# Reading a nanobody interface, mutation by mutation

The target, a bacterial YCII-related domain-containing protein: MRYCLLLTAPEPAAGEISEEEMTSFQQAYQSYAASLEAAGVLRSADVLHPSSATTTVSMRTGSLQVQDGPFADTKEALAGVFVIDVADLDAALAWAEQCPGAQYGTIEIRPTAAAFLDGAWVR

The starting nanobody: QVQLVESGGGLVRTGGSLRLSCAASGSISRGSFTKWYRQAPGLQREWIATILGPDFAIYASSVEGRFTGSRENEETVYLYLNNLEPEDTAVYYCEVRDPLRRESYWGQGTQVTVSS

The site combines helices and loops. At the start, the binder's CDR2 lies against target Phe25, Ala28, Pro100, Gln103 and Tyr104, while CDR3 reaches target Pro10, Glu16 and Lys75. CDR1 and the framework meet the acidic stretch around target Glu21.

All structures and binding outcomes here come from a prediction model, not from experiments. Residues are numbered sequentially along each chain, without an antibody numbering scheme. Every step mutates the binder and is compared with the reference, the best design up to that point.

## Step 1. What does p.Gly31Trp do in CDR1?

Result: The design ranks about the same, and the mutation is set aside. Gly31 only grazes target Pro10, whereas tryptophan lies against target Tyr104 and Gly105. Meanwhile, binder Leu52 loses its own contact with Tyr104, so the new ring may simply trade one contact for another.

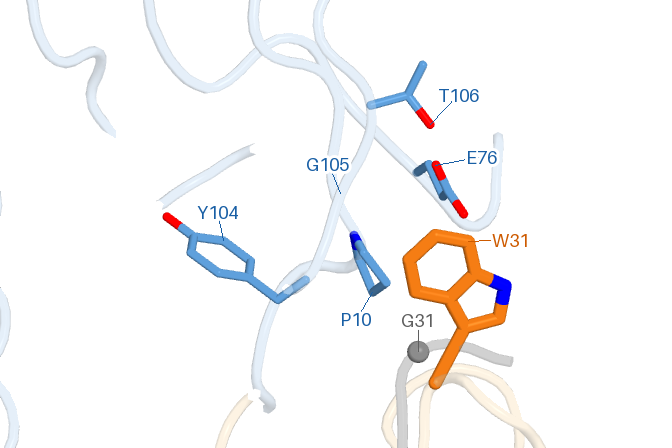
p.Gly31Trp near target Pro10, Tyr104 and Gly105, with the old side chain gray, the new one orange and target residues blue. Throughout, dashed lines are the polar contacts of just the one model drawn; the text counts only contacts that most of the models share.

## Step 2. How does CDR2 take p.Leu52Ile + p.Asp55Leu + p.Phe56Trp?

Result: Predicted binding is essentially unchanged, so the reference stays. Ile52 and Trp56 meet the same target residues as their predecessors. Leu55 adds packing against target Gln103 and keeps the backbone hydrogen bond to it. Binder Phe33 and Thr50 gain contacts, but binder Ser61 loses its backbone bond to target Glu20.

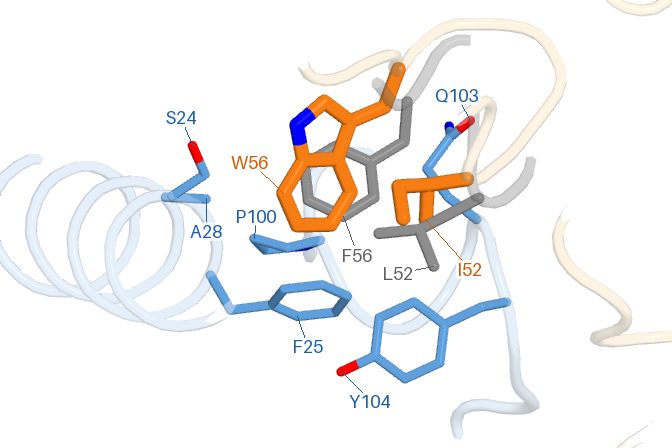
p.Phe56Trp and p.Leu52Ile beside target Phe25, Ala28, Pro100, Gln103 and Tyr104.

## Step 3. What happens with p.Leu100Tyr in CDR3?

Result: This design is predicted to bind better and becomes the reference. Leucine rests against target Pro10 and Lys75. Tyrosine keeps both contacts and also reaches target Glu76, packing against it and forming a hydrogen bond. The likely advantage is a ring for the nonpolar surface combined with a polar tip for the acidic neighbour.

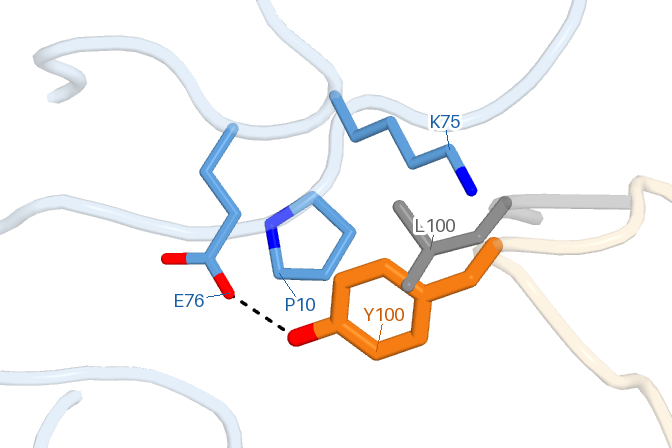
p.Leu100Tyr with target Pro10, Lys75 and Glu76.

## Step 4. What comes of p.Leu52Val in CDR2?

Result: Valine ranks higher and is carried forward. Like leucine, it touches target Phe25 and Tyr104, so the differences lie around it. Binder Phe33 now packs against target Ile17, Phe25 and Tyr104, although binder Phe56 loses Tyr104 and binder Tyr59 loses a backbone hydrogen bond to target Ser24. A shorter side chain may give Phe33 room to settle.

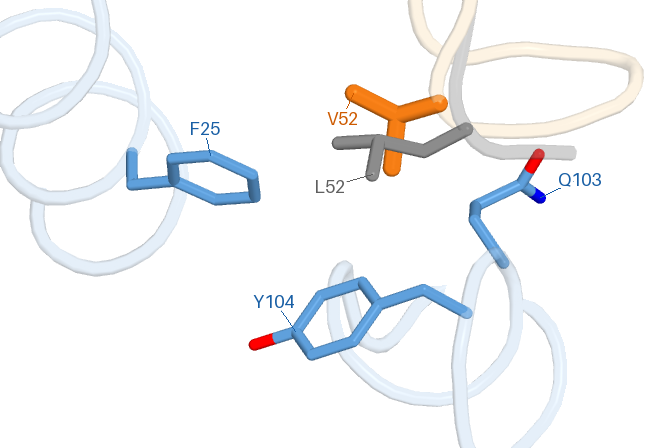
p.Leu52Val next to target Phe25, Gln103 and Tyr104.

## Step 5. What does p.Phe56Trp do by itself?

Result: The ranking holds level, and Phe56 stays. Both rings at this CDR2 position cover target Phe25, Ala28, Pro100 and Gln103. Tryptophan adds Tyr104 but lacks phenylalanine's backbone hydrogen bond to Gln103. The patch seems to accept a larger aromatic without rewarding it.

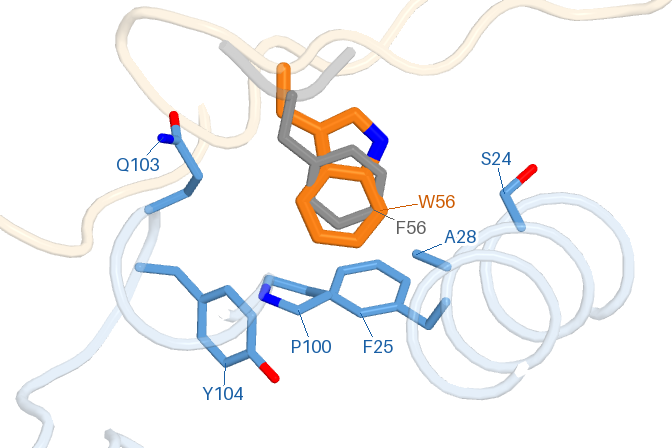
p.Phe56Trp among target Phe25, Ala28, Pro100, Gln103 and Tyr104.

## Step 6. How does p.Phe33Trp + p.Phe56Tyr + p.Tyr100Leu fare?

Result: The combination, which alters all three CDRs, ranks far lower and is dropped. No reliable complex is predicted, leaving no new contacts to read. In the reference, binder Phe33 and Phe56 share target Phe25, and binder Tyr100 bonds to target Glu76. Undoing step 3 plausibly contributes, but the three effects cannot be separated.

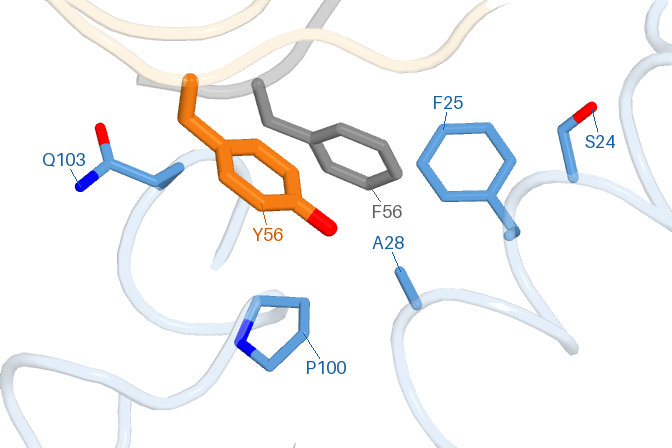
p.Phe56Tyr with target Ser24, Phe25, Ala28, Pro100 and Gln103.

## Step 7. What follows from p.Lys35Gln in CDR1?

Result: Binding is predicted to be far worse, and Lys35 is retained. The lysine forms a salt bridge with target Glu21 and a hydrogen bond to the backbone of target Glu16. With glutamine, the model cannot place the binder with confidence. Glutamine can donate hydrogen bonds but is shorter and neutral, suggesting that this acidic spot needs lysine's charge, its reach, or both.

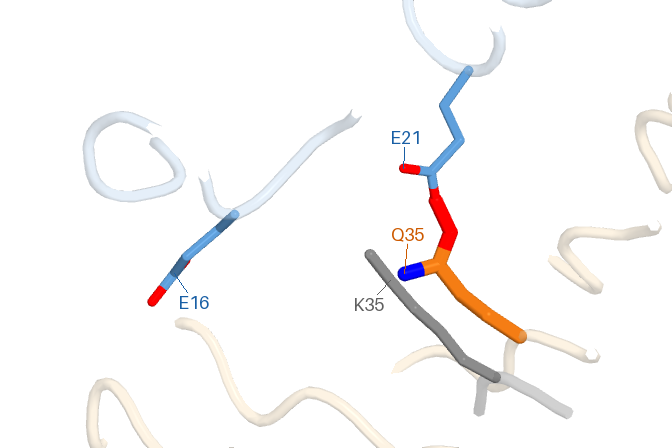
p.Lys35Gln with target Glu16 and Glu21.

## Step 8. What does p.Arg97Leu change in CDR3?

Result: The mutant ranks lower, so arginine stays. Leucine still lies against target Glu16 but cannot make arginine's salt bridge to it. Contacts also shift around binder Phe33 and Phe56, with the latter losing its backbone bond to target Gln103. The missing charge pair is the simplest explanation.

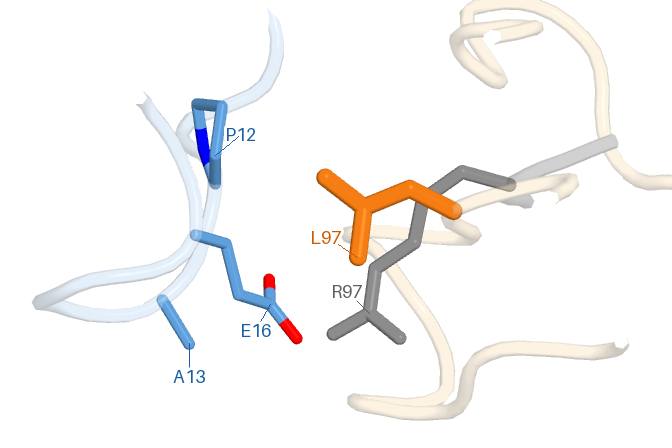
p.Arg97Leu near target Pro12, Ala13 and Glu16.

## Step 9. Where does p.Phe33Trp + p.Val52Leu + p.Ile58Val lead?

Result: This set is predicted to bind worse and is not kept. In CDR1, Trp33 touches only target Pro12, giving up Ile17, Phe25 and Tyr104. In CDR2, Leu52 keeps valine's partners, while Val58 loses target Glu21. Binder Tyr59 and Ser61 gain hydrogen bonds, apparently too little to compensate. Leucine may crowd position 33, in keeping with step 4, though no mutation is isolated here.

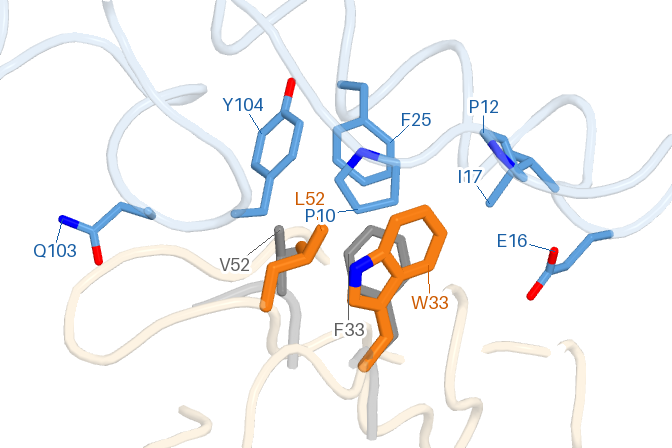
p.Phe33Trp and p.Val52Leu with target Pro12, Ile17, Phe25 and Tyr104.

## Step 10. How does CDR2 respond to p.Pro54Leu?

Result: Predicted binding weakens, and Pro54 remains. Proline hardly meets target Gln103, while Leu54 makes a backbone hydrogen bond to it. However, binder Asp55 loses its bond to that same residue, binder Val52 leaves target Phe25, and binder Phe33 leaves target Ile17. Proline's rigidity may hold the loop in a shape that serves its neighbours.

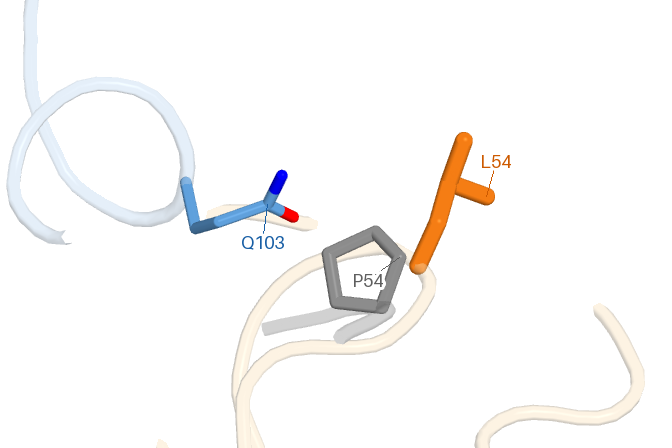
p.Pro54Leu beside target Gln103.

## Step 11. How does p.Phe33Trp + p.Phe56Tyr + p.Pro99Leu fare?

Result: The trio ranks higher and becomes the new reference. Trp33 keeps target Ile17 and Phe25 and swaps Tyr104 for Pro12. Tyr56 picks up target Tyr104 while losing Ala28, Pro100 and the backbone bond to Gln103. In CDR3, Leu99 extends proline's contact with target Pro10 to Pro12 and Glu16. Binder Arg102 also engages, with a salt bridge to target Glu16 and a hydrogen bond to the backbone of target Glu11.

The tighter grip on this target loop probably helps, but no one mutation can take the credit. The same Trp33 and Tyr56 appeared in step 6, which shows how much their context matters.

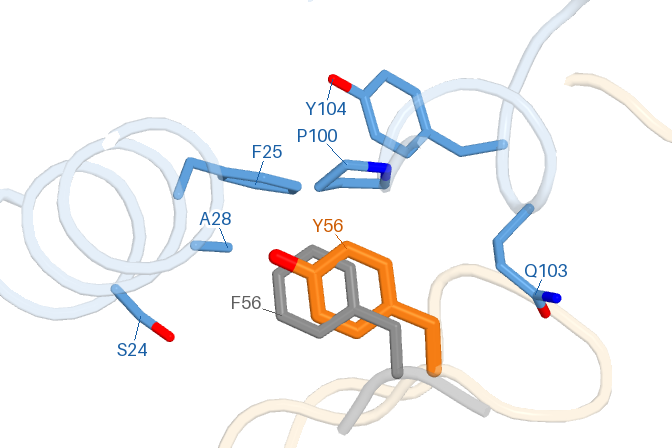
p.Phe56Tyr with target Phe25, Pro100, Gln103 and Tyr104.

## Step 12. What is the effect of p.Tyr59Pro in CDR2?

Result: Proline is predicted to bind better and joins the reference. Both residues merely brush target Glu20, so direct contacts do not explain the gain. Nearby, framework Ser61 adds a hydrogen bond to Glu20, perhaps because proline restrains the backbone leading up to it.

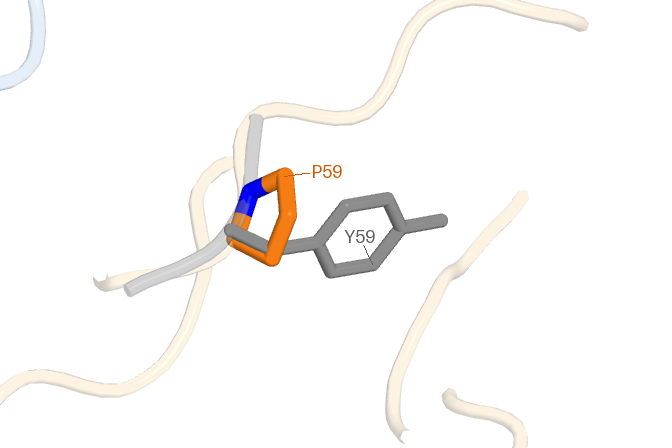
p.Tyr59Pro, with no target residue close enough to be drawn.

## Step 13. What happens with p.Tyr56Lys in CDR2?

Result: The ranking falls steeply, and tyrosine is kept. In the current reference, Tyr56 lies against target Phe25, Pro100, Gln103 and Tyr104. With lysine, no trustworthy binding pose emerges. A flexible, charged side chain is probably a poor match for a largely nonpolar patch that has accommodated three different aromatic residues.

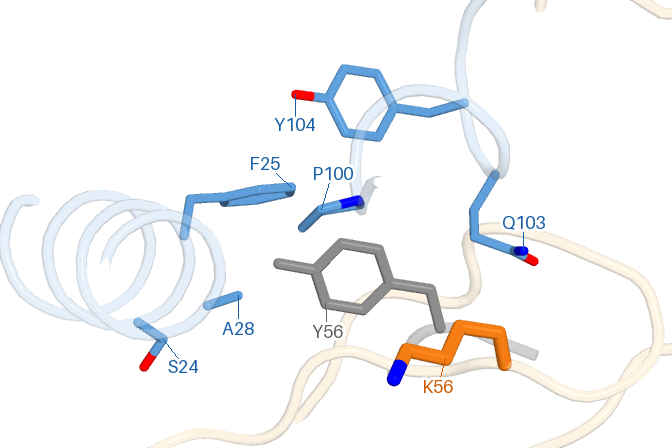
p.Tyr56Lys with target Phe25, Pro100, Gln103 and Tyr104.

## Step 14. What comes of p.Trp33Tyr + p.Val52Leu + p.Tyr100Leu?

Result: The design is predicted to bind much worse, leaving the reference unchanged. Tyr33 only skims target Ile17, where tryptophan covered Pro12, Ile17 and Phe25. Leu52 keeps target Phe25 but loses Tyr104, and Leu100 loses target Glu76. Binder Leu99 also slips off target Glu16. Contacts thin out in all three CDRs, and the losses probably add up.

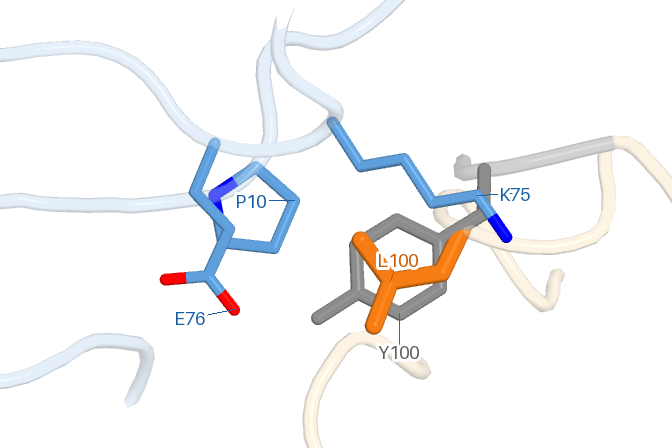
p.Tyr100Leu with target Pro10, Lys75 and Glu76.

## Step 15. What does p.Tyr56Leu + p.Leu99Val + p.Arg102Phe do?

Result: It ranks far below the reference and is discarded. Leu56 stays with target Gln103 and Tyr104, gaining a backbone bond to the former, but no longer reaches Phe25 or Pro100. In CDR3, Val99 touches only target Pro10, and Phe102 makes no lasting contact in place of arginine's bonds to target Glu11 and Glu16. Binder Trp33 loses target Pro12 too. Any of these losses could contribute.

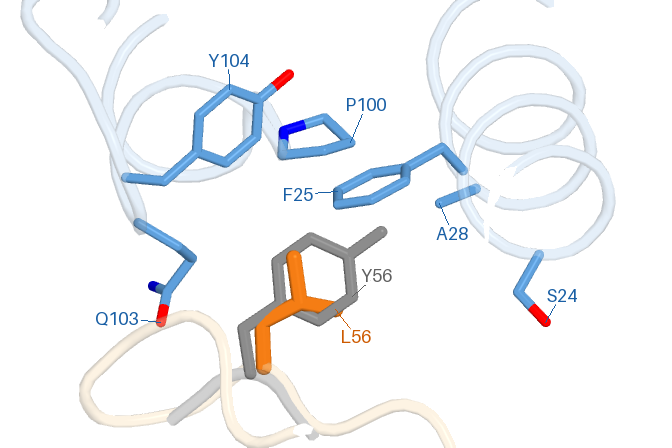
p.Tyr56Leu near target Phe25, Pro100, Gln103 and Tyr104.

## Step 16. How does p.Val52Pro sit in CDR2?

Result: The two designs rank about equally, and valine stays. Proline meets target Phe25 and Tyr104 just as valine does, consistent with a position suited to a compact nonpolar side chain.

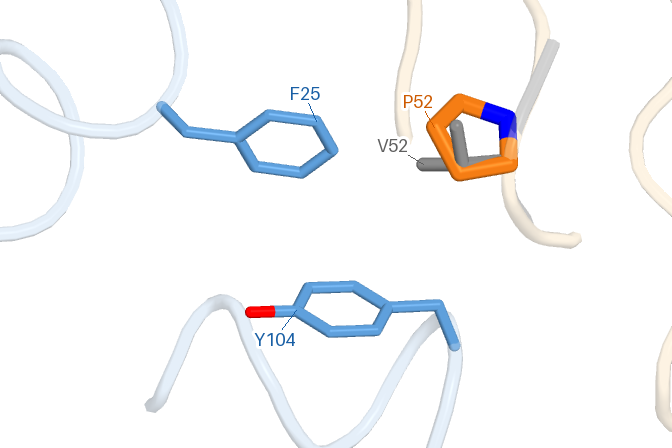
p.Val52Pro beside target Phe25 and Tyr104.

## The design that ranks highest

The best design is the reference from step 12, carrying p.Phe33Trp + p.Leu52Val + p.Phe56Tyr + p.Tyr59Pro + p.Pro99Leu + p.Leu100Tyr. It is predicted to bind far better than the starting nanobody, with a confidently modelled interface.

Its sequence: QVQLVESGGGLVRTGGSLRLSCAASGSISRGSWTKWYRQAPGLQREWIATIVGPDYAIPASSVEGRFTGSRENEETVYLYLNNLEPEDTAVYYCEVRDLYRRESYWGQGTQVTVSS

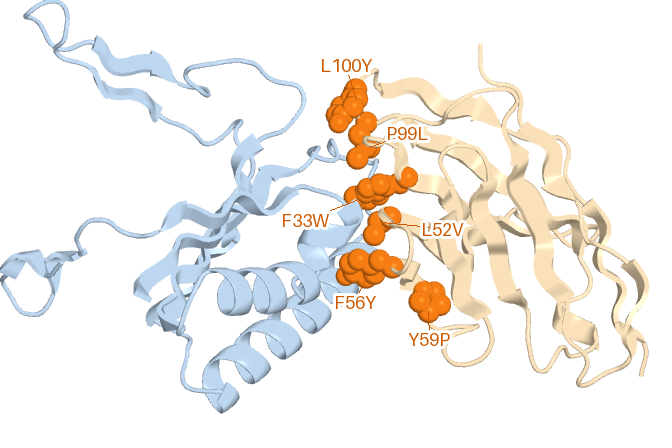
The final complex, with the target pale blue, the binder pale orange and the side chains that differ from the start shown as orange spheres.

## What this target wants from a binder

The predictions favor positive charge facing target Glu16 and Glu21. Binder Lys35 and Arg97 each rank above a neutral replacement, and Arg102 adds another salt bridge, though it was never changed alone.

On the patch around target Phe25 and Tyr104, they favor an aromatic at binder position 56 and a compact valine or proline at 52. Trp33 fits alongside them in the best design, but its value depends on the surrounding residues. Binder Trp47, Thr50, Ile58 and Ser61 complete the contacts along target Glu20 to Phe25.

In CDR3, the favored residue at 100 is tyrosine, which bonds to target Glu76, while Leu99 covers target Pro10 and Pro12. Prolines at binder positions 54 and 59 are preferred despite minimal contact, possibly for backbone shape.

The predictions argue against neutralizing positions 35 or 97, placing lysine at 56, or returning to leucine at 52 or 100. Extra bulk alone, such as tryptophan at 31 or 56, brings no predicted gain.